The target is a transcription regulator from Halobacteria. Its binding site spans helices, strands and loops, mixing charged side chains with aromatic and other nonpolar surfaces.

Target sequence: MTTQPTDADTEEKTDAEQKNSDLCNVVGAVEEIGTEWKLITLHNLRDGEKRFNELKRATGASSYTLSRVLDDLEAEGFVDNRKELESPVASYYTLTEKGAGLCPVFEALDDWGANWLE

Starting minibinder, 93 residues: SLEQNNVVKEAVKVYKKMSDKSQKKLYDILEELDEDLAETFISVVKHVDKHPVSKNEIKDLKQLARKLKKVEVKDPAIKKFKKTFSQLILIPN

Predicted complex (target, then binder):
Amino acid sequence: MTTQPTDADTEEKTDAEQKNSDLCNVVGAVEEIGTEWKLITLHNLRDGEKRFNELKRATGASSYTLSRVLDDLEAEGFVDNRKELESPVASYYTLTEKGAGLCPVFEALDDWGANWLE
Amino acid sequence: SLEQNNVVKEAVKVYKKMSDKSQKKLYDILEELDEDLAETFISVVKHVDKHPVSKNEIKDLKQLARKLKKVEVKDPAIKKFKKTFSQLILIPN
Repeated sequence: MTTQPTDADTEEKTDAEQKNSDLCNVVGAVEEIGTEWKLITLHNLRDGEKRFNELKRATGASSYTLSRVLDDLEAEGFVDNRKELESPVASYYTLTEKGAGLCPVFEALDDWGANWLE
Repeated sequence: SLEQNNVVKEAVKVYKKMSDKSQKKLYDILEELDEDLAETFISVVKHVDKHPVSKNEIKDLKQLARKLKKVEVKDPAIKKFKKTFSQLILIPN
């Protein structure tokens, strides 16, 4: 439990700390995945493994953009990469458990967007 | 082969020293030439410092180098890359 010892000061600090903690989690999530290309890429992996060129076509990203996005997502623990070494060589990407945990968030965003965006 | 791997490492070093704009332009050029072979180069950029390129990756990169050799480019960084990368064609399997 956070140690918030006085109601007025603790309540103000506790409310601020709790409010900042709640905002920090939302802000933290946005900071990790809140670029358009990261969101689009993760969303396109929700239904299974995809080859790099499949993701490129599905997202509309350039190869340069997608490569950098995938590097970031891999470093942040959202996707895994494996290679098929038969020629032509291919790279495949899947969601990790962390990445798959975002699927309900994407459903909520889809639902919200369907109701409120034109 | 060690010699082939060293040429690929050198070409990737040239690529990594390019501006972001030139890097993007190179990827666009390679993709226009052959989407599947370009995918191999993009993958190799990610891992060449960690482990050697495979025989099949070298095969792909040689084909890509042959295609790129025929392309006239104005960007000096891409010209340097093309010159370096084309050395791969000269190394026998």

All structures here are computer models, and every effect on binding is predicted from them rather than measured.

## Variant 1: position 39

Claim: histidine in place of Glu39, in binder helix 3, improves on the starting design. Agree or disagree?

Prediction: Disagree; it binds far worse. Glu39 forms a salt bridge with target Arg51 and hydrogen bonds to target Asn53 and the Ser91 backbone. The variant cannot be placed reliably, perhaps because histidine disrupts this network. The starting design remains the current lead.

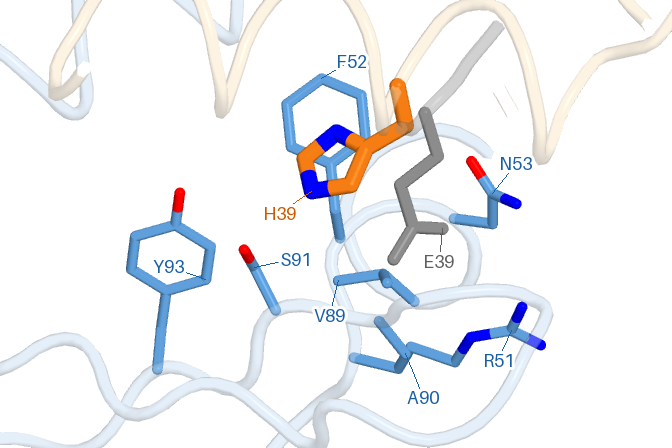
Histidine (orange) in place of Glu39 (gray), with target residues including Arg51, Asn53 and Ser91 (blue). The close-ups each come from a single predicted structure, whose polar contacts are dashed; the text counts only contacts that most of the models share.

## Variant 2: positions 35 and 39

Do serine in place of Glu35 and tyrosine in place of Glu39 tighten binding over the current lead?

Prediction: No, they loosen it greatly. Both helix 3 glutamates pair with positive charges, Glu35 with target Lys56 and Arg57. No dependable structure emerges, and this variant cannot separate the mutations' effects.

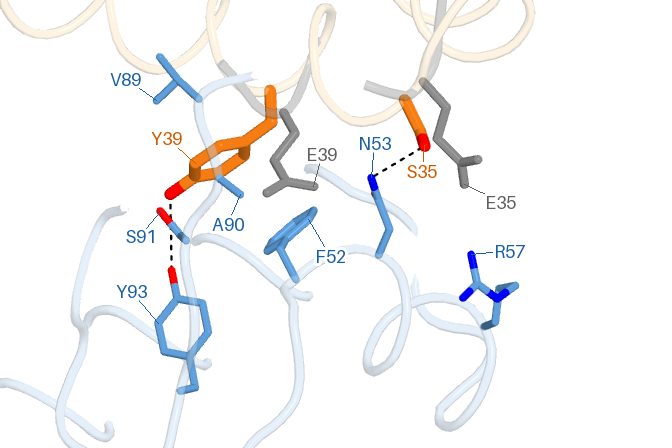
Serine in place of Glu35 and tyrosine in place of Glu39, with target Phe52, Asn53 and Arg57.

## Variant 3: position 39

Would a variant with asparagine in place of Glu39 bind less well than the current lead?

Prediction: Yes, far less well. Its placement is uncertain, but the shorter, neutral asparagine probably cannot replace glutamate's pairing with target Arg51.

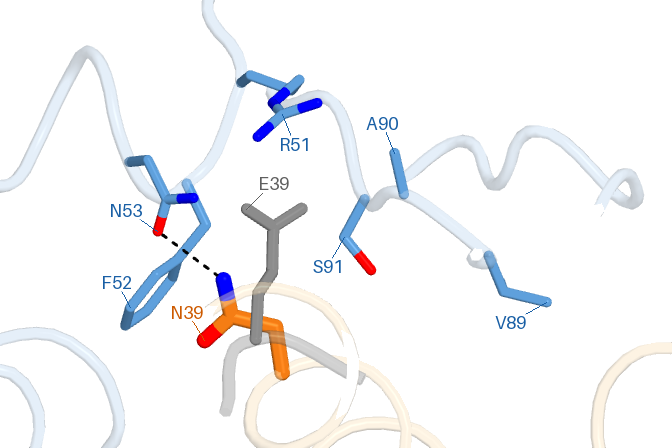
Asparagine in place of Glu39, with target Arg51, Phe52 and Asn53.

## Variant 4: position 20

Is the binder stronger than the current lead with phenylalanine in place of Asp20, in helix 2?

Prediction: No, weaker. Asp20 rests against target Tyr64 and hydrogen bonds to it, whereas phenylalanine only grazes it. The new ring apparently offers too little packing to repay the lost bond.

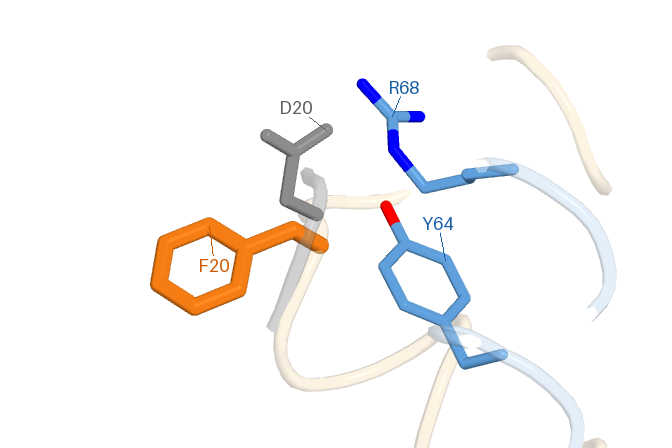
Phenylalanine in place of Asp20, with target Tyr64 and Arg68.

## Variant 5: position 40

Claim: valine in place of Thr40, in helix 3, improves on the current lead. Agree or disagree?

Prediction: Agree, it binds better. Threonine hardly reaches target Val89, while valine nestles against both Pro88 and Val89. Exchanging a hydroxyl for a methyl likely suits this nonpolar loop. Binder Lys46 also trades packing against target Asp71 for a salt bridge with Glu74. Val40 is carried forward.

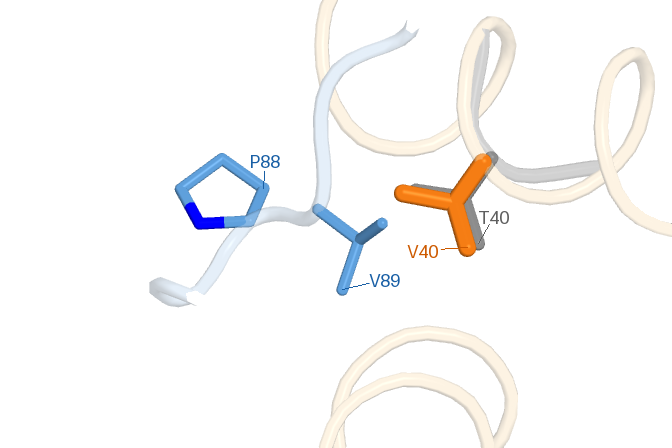
Valine in place of Thr40, with target Pro88 and Val89.

## Variant 6: position 27

Does histidine in place of Tyr27, in helix 2, give tighter binding than the current lead?

Prediction: No, looser. Tyrosine covers target Ser63 and Tyr64, but histidine meets only Tyr64, and binder Gln23 loses its hydrogen bond to that residue. The smaller ring seems to fill this space less well.

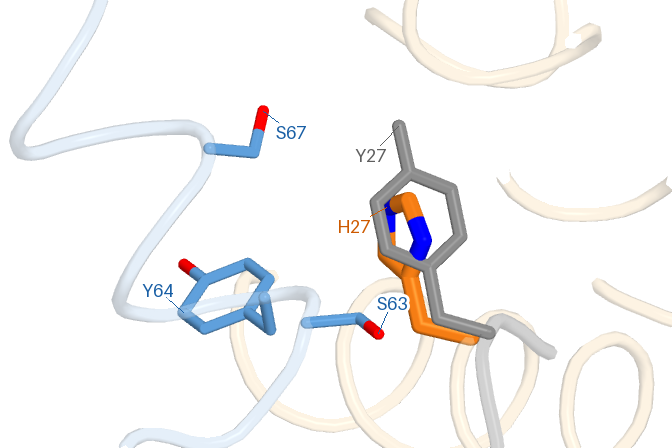
Histidine in place of Tyr27, with target Ser63, Tyr64 and Ser67.

## Variant 7: position 39

Would tyrosine in place of Glu39, on its own, weaken the current lead?

Prediction: Yes, greatly. Tyrosine hydrogen bonds to target Ser91 and Tyr93 but gives up the contacts with Arg51 and Asn53. Binder Ser43 also loses its bond to target Ser91. The new bonds appear to be poor compensation for the charged network.

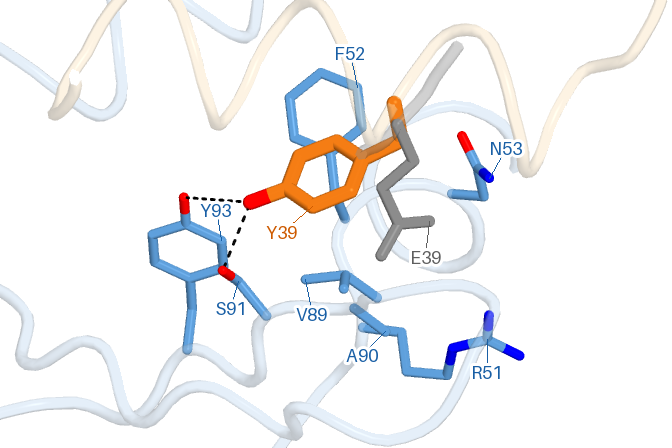
Tyrosine in place of Glu39, with target Arg51, Ser91 and Tyr93.

## Variant 8: position 51

Is a variant with glutamate in place of His51, in a binder loop, stronger than the current lead?

Prediction: Yes, stronger. Histidine has no lasting contact with the target, while glutamate forms a salt bridge with target Lys83. That pairing probably outweighs the packing lost between binder Glu35 and target Asn53. Glu51 joins Val40 in the current lead.

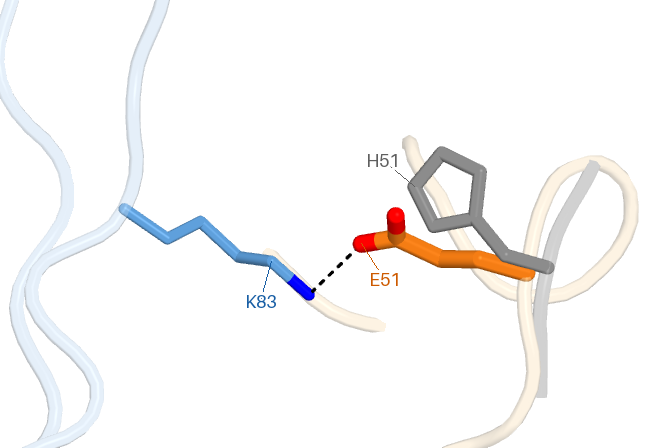
Glutamate in place of His51, with target Lys83.

## Variant 9: positions 39 and 51

Claim: arginine in place of Glu39, with glutamine in place of Glu51, improves on the current lead. Agree or disagree?

Prediction: Disagree; it binds far worse. The acidic partners of target Arg51 and Lys83 are both gone, and Arg51 may repel the new arginine. The modelled complex is unreliable, and neither mutation is isolated.

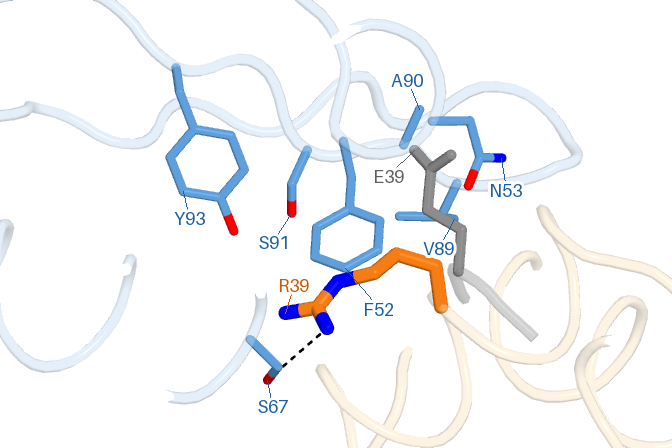
Arginine in place of Glu39, with target Phe52, Asn53 and Ser91.

## Variant 10: positions 23 and 35

Do methionine in place of Gln23, in helix 2, and glutamine in place of Glu35 tighten the current lead's hold?

Prediction: No, they loosen it. Methionine still lies against target Tyr64 but lacks the hydrogen bond. Gln35 keeps the backbone hydrogen bond to target Asn53 but forfeits the salt bridges with Lys56 and Arg57. Either loss, or both, could be responsible.

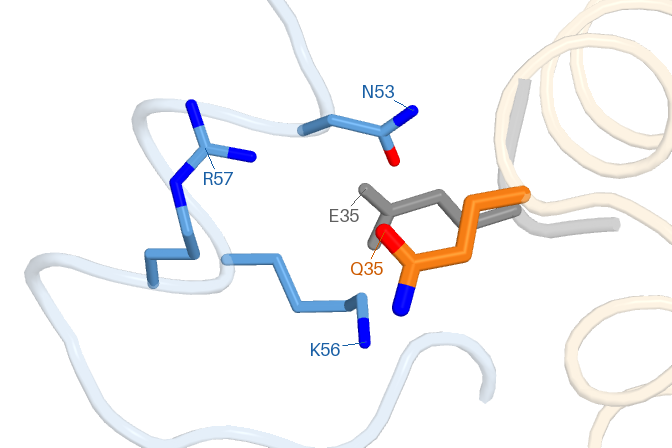
Glutamine in place of Glu35, with target Asn53, Lys56 and Arg57.

## Variant 11: positions 15 and 39

Would the current lead bind less well with alanine in place of Tyr15, in helix 1, and methionine in place of Glu39?

Prediction: Yes, far less well. Alanine drops a faint contact with target Tyr64. Methionine touches target Phe52 and Asn53 without glutamate's polar bonds, and binder Gln23 and Glu35 lose bonds too. Earlier variants make position 39 the likelier cause, though this pair cannot prove it.

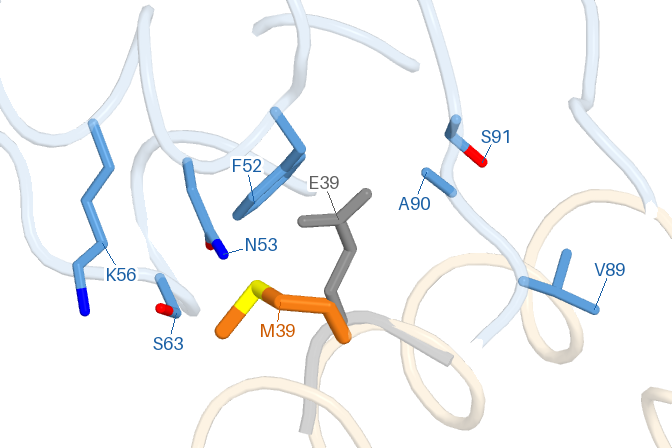
Methionine in place of Glu39, with target Phe52 and Asn53.

## Variant 12: position 42

Is a variant with glutamine in place of Ile42, in helix 3, a stronger binder than the current lead?

Prediction: No, much weaker. Both side chains contact target Phe52, and glutamine adds a hydrogen bond to Ser67, while binder Gln23 loses its bond to target Tyr64. The contacts alone do not explain so large a drop; burying a polar amide beside Phe52 may be costly.

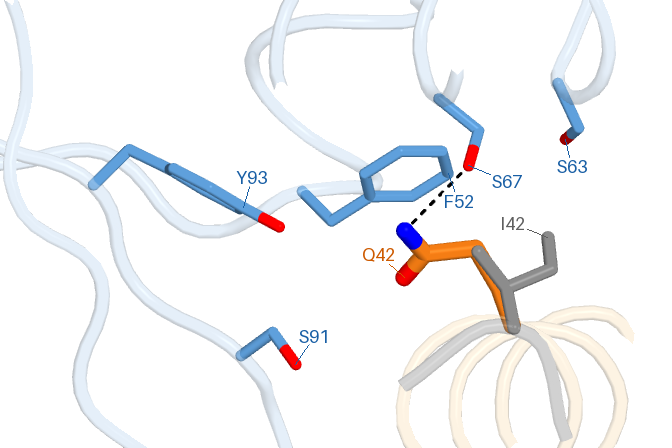
Glutamine in place of Ile42, with target Phe52 and Ser67.

## Variant 13: position 51

Claim: tryptophan in place of Glu51 makes a better binder than the current lead. Agree or disagree?

Prediction: Disagree; it binds worse. Tryptophan finds no stable partner, and the salt bridge with target Lys83 disappears. Binder Ser43 and His47 gain hydrogen bonds to Lys83, while His47 loses its bond to target Asn81. Charge seems more useful here than bulk.

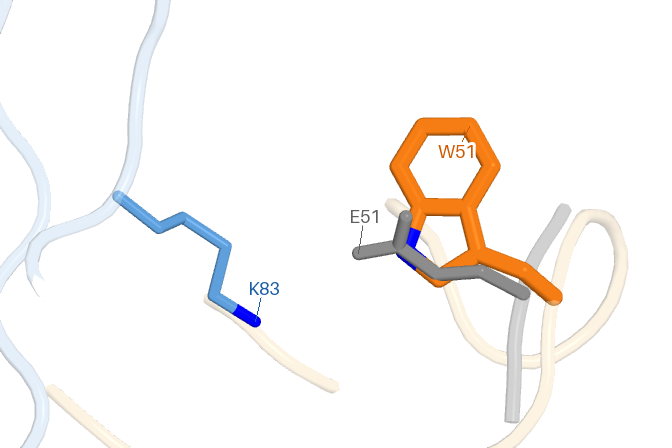
Tryptophan in place of Glu51, with target Lys83.

## Variant 14: position 36

Does a variant with tyrosine in place of Asp36, in helix 3, bind more tightly than the current lead?

Prediction: No, far less tightly. Asp36, like Glu39, forms a salt bridge with target Arg51. With no trustworthy structure for the variant, lost charge and crowding by the ring both remain possible causes.

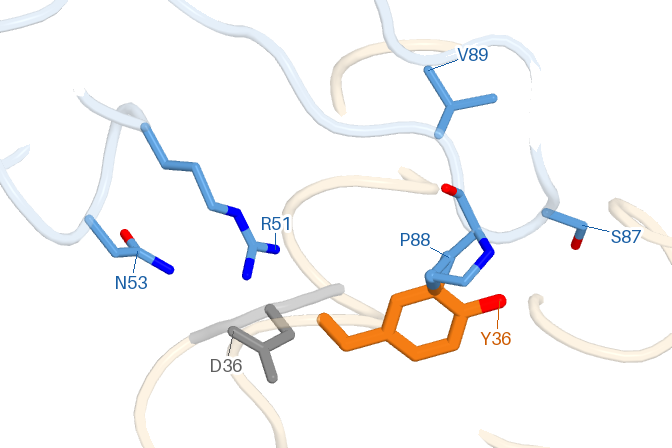
Tyrosine in place of Asp36, with target Arg51, Asn53 and Pro88.

## Variant 15: position 39

Would glutamine in place of Glu39 make the current lead bind less well?

Prediction: Yes, far less well. Glutamine sits against target Phe52 and Asn53 and bonds to the backbones of Val89 and Ser91, but loses the Arg51 salt bridge and the Asn53 hydrogen bond. Because it nearly matches glutamate in shape, this is the clearest sign that the negative charge matters.

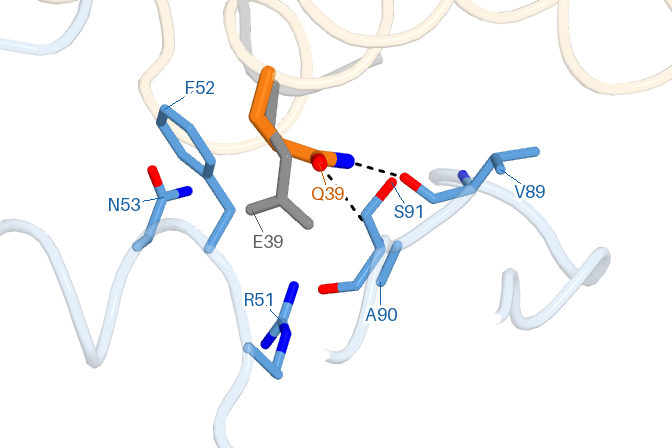
Glutamine in place of Glu39, with target Arg51, Val89 and Ser91.

## Variant 16: positions 24 and 31

Is the binder stronger than the current lead with glutamate in place of Lys24 and aspartate in place of Glu31, both in helix 2?

Prediction: Yes, stronger. Position 24 still leans on target Tyr64. Asp31 keeps the salt bridge with target Lys56 and the hydrogen bond to Ser63, with less packing. These contacts do not explain the gain, though a more negative helix may suit the nearby basic residues. Both mutations are kept, and neither can take sole credit.

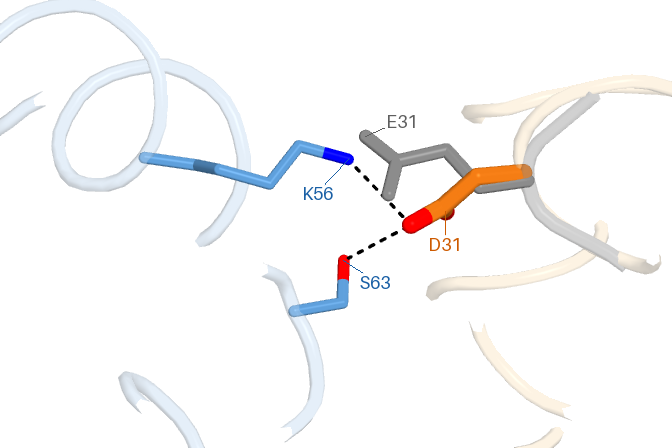
Aspartate in place of Glu31, with target Lys56 and Ser63.

## Variant 17: position 59

Claim: valine in place of Lys59, in helix 4, improves on the current lead. Agree or disagree?

Prediction: Disagree; it is about equal. Lysine only brushes target Ser87 and valine makes no consistent contact, so little seems to be at stake. Lys59 stays.

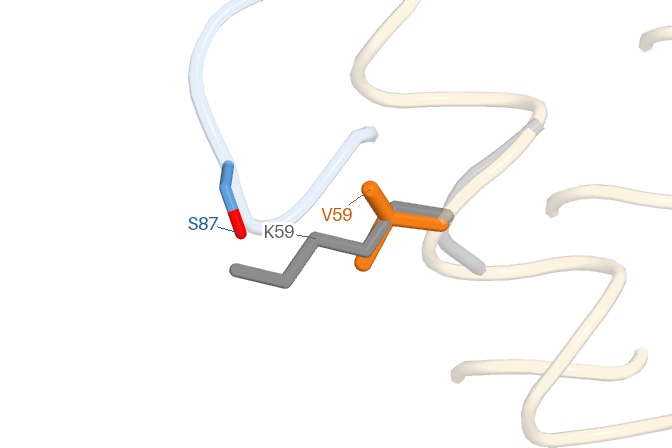
Valine in place of Lys59, with target Ser87.

## Which design ranks highest?

Variant 16, carrying Glu24, Asp31, Val40 and Glu51, is predicted to bind far better than the starting design, and its interface is modelled with confidence.

Its sequence: SLEQNNVVKEAVKVYKKMSDKSQEKLYDILDELDEDLAEVFISVVKHVDKEPVSKNEIKDLKQLARKLKKVEVKDPAIKKFKKTFSQLILIPN

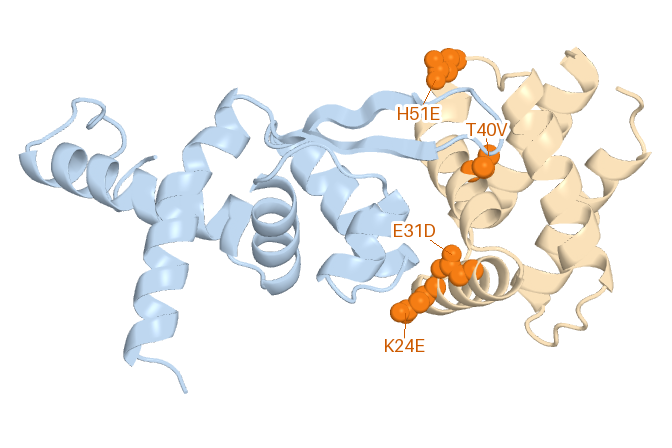
The final complex, with the target pale blue, the binder pale orange and side chains that differ from the start as orange spheres.

## What does this target want from a binder?

The predictions favor acidic side chains facing the target's basic ones. Binder Glu39 and Asp36 meet target Arg51, and binder Glu51 meets target Lys83. Binder Asp31 and Glu35 pair with target Lys56, although neither position is varied alone.

They also favor nonpolar side chains on nonpolar patches: binder Val40 against target Pro88 and Val89, and binder Ile42 against target Phe52. Around target Tyr64, they favor keeping the binder's large Tyr27 ring and hydrogen-bonding Asp20.

The changes to avoid are replacing Glu39, even with glutamine, putting a polar amide at position 42, and trading the acids at positions 20, 36 or 51 for bulky aromatics. In these models, a new hydrogen bond is no assurance of tighter binding when it costs a salt bridge or a nonpolar side chain.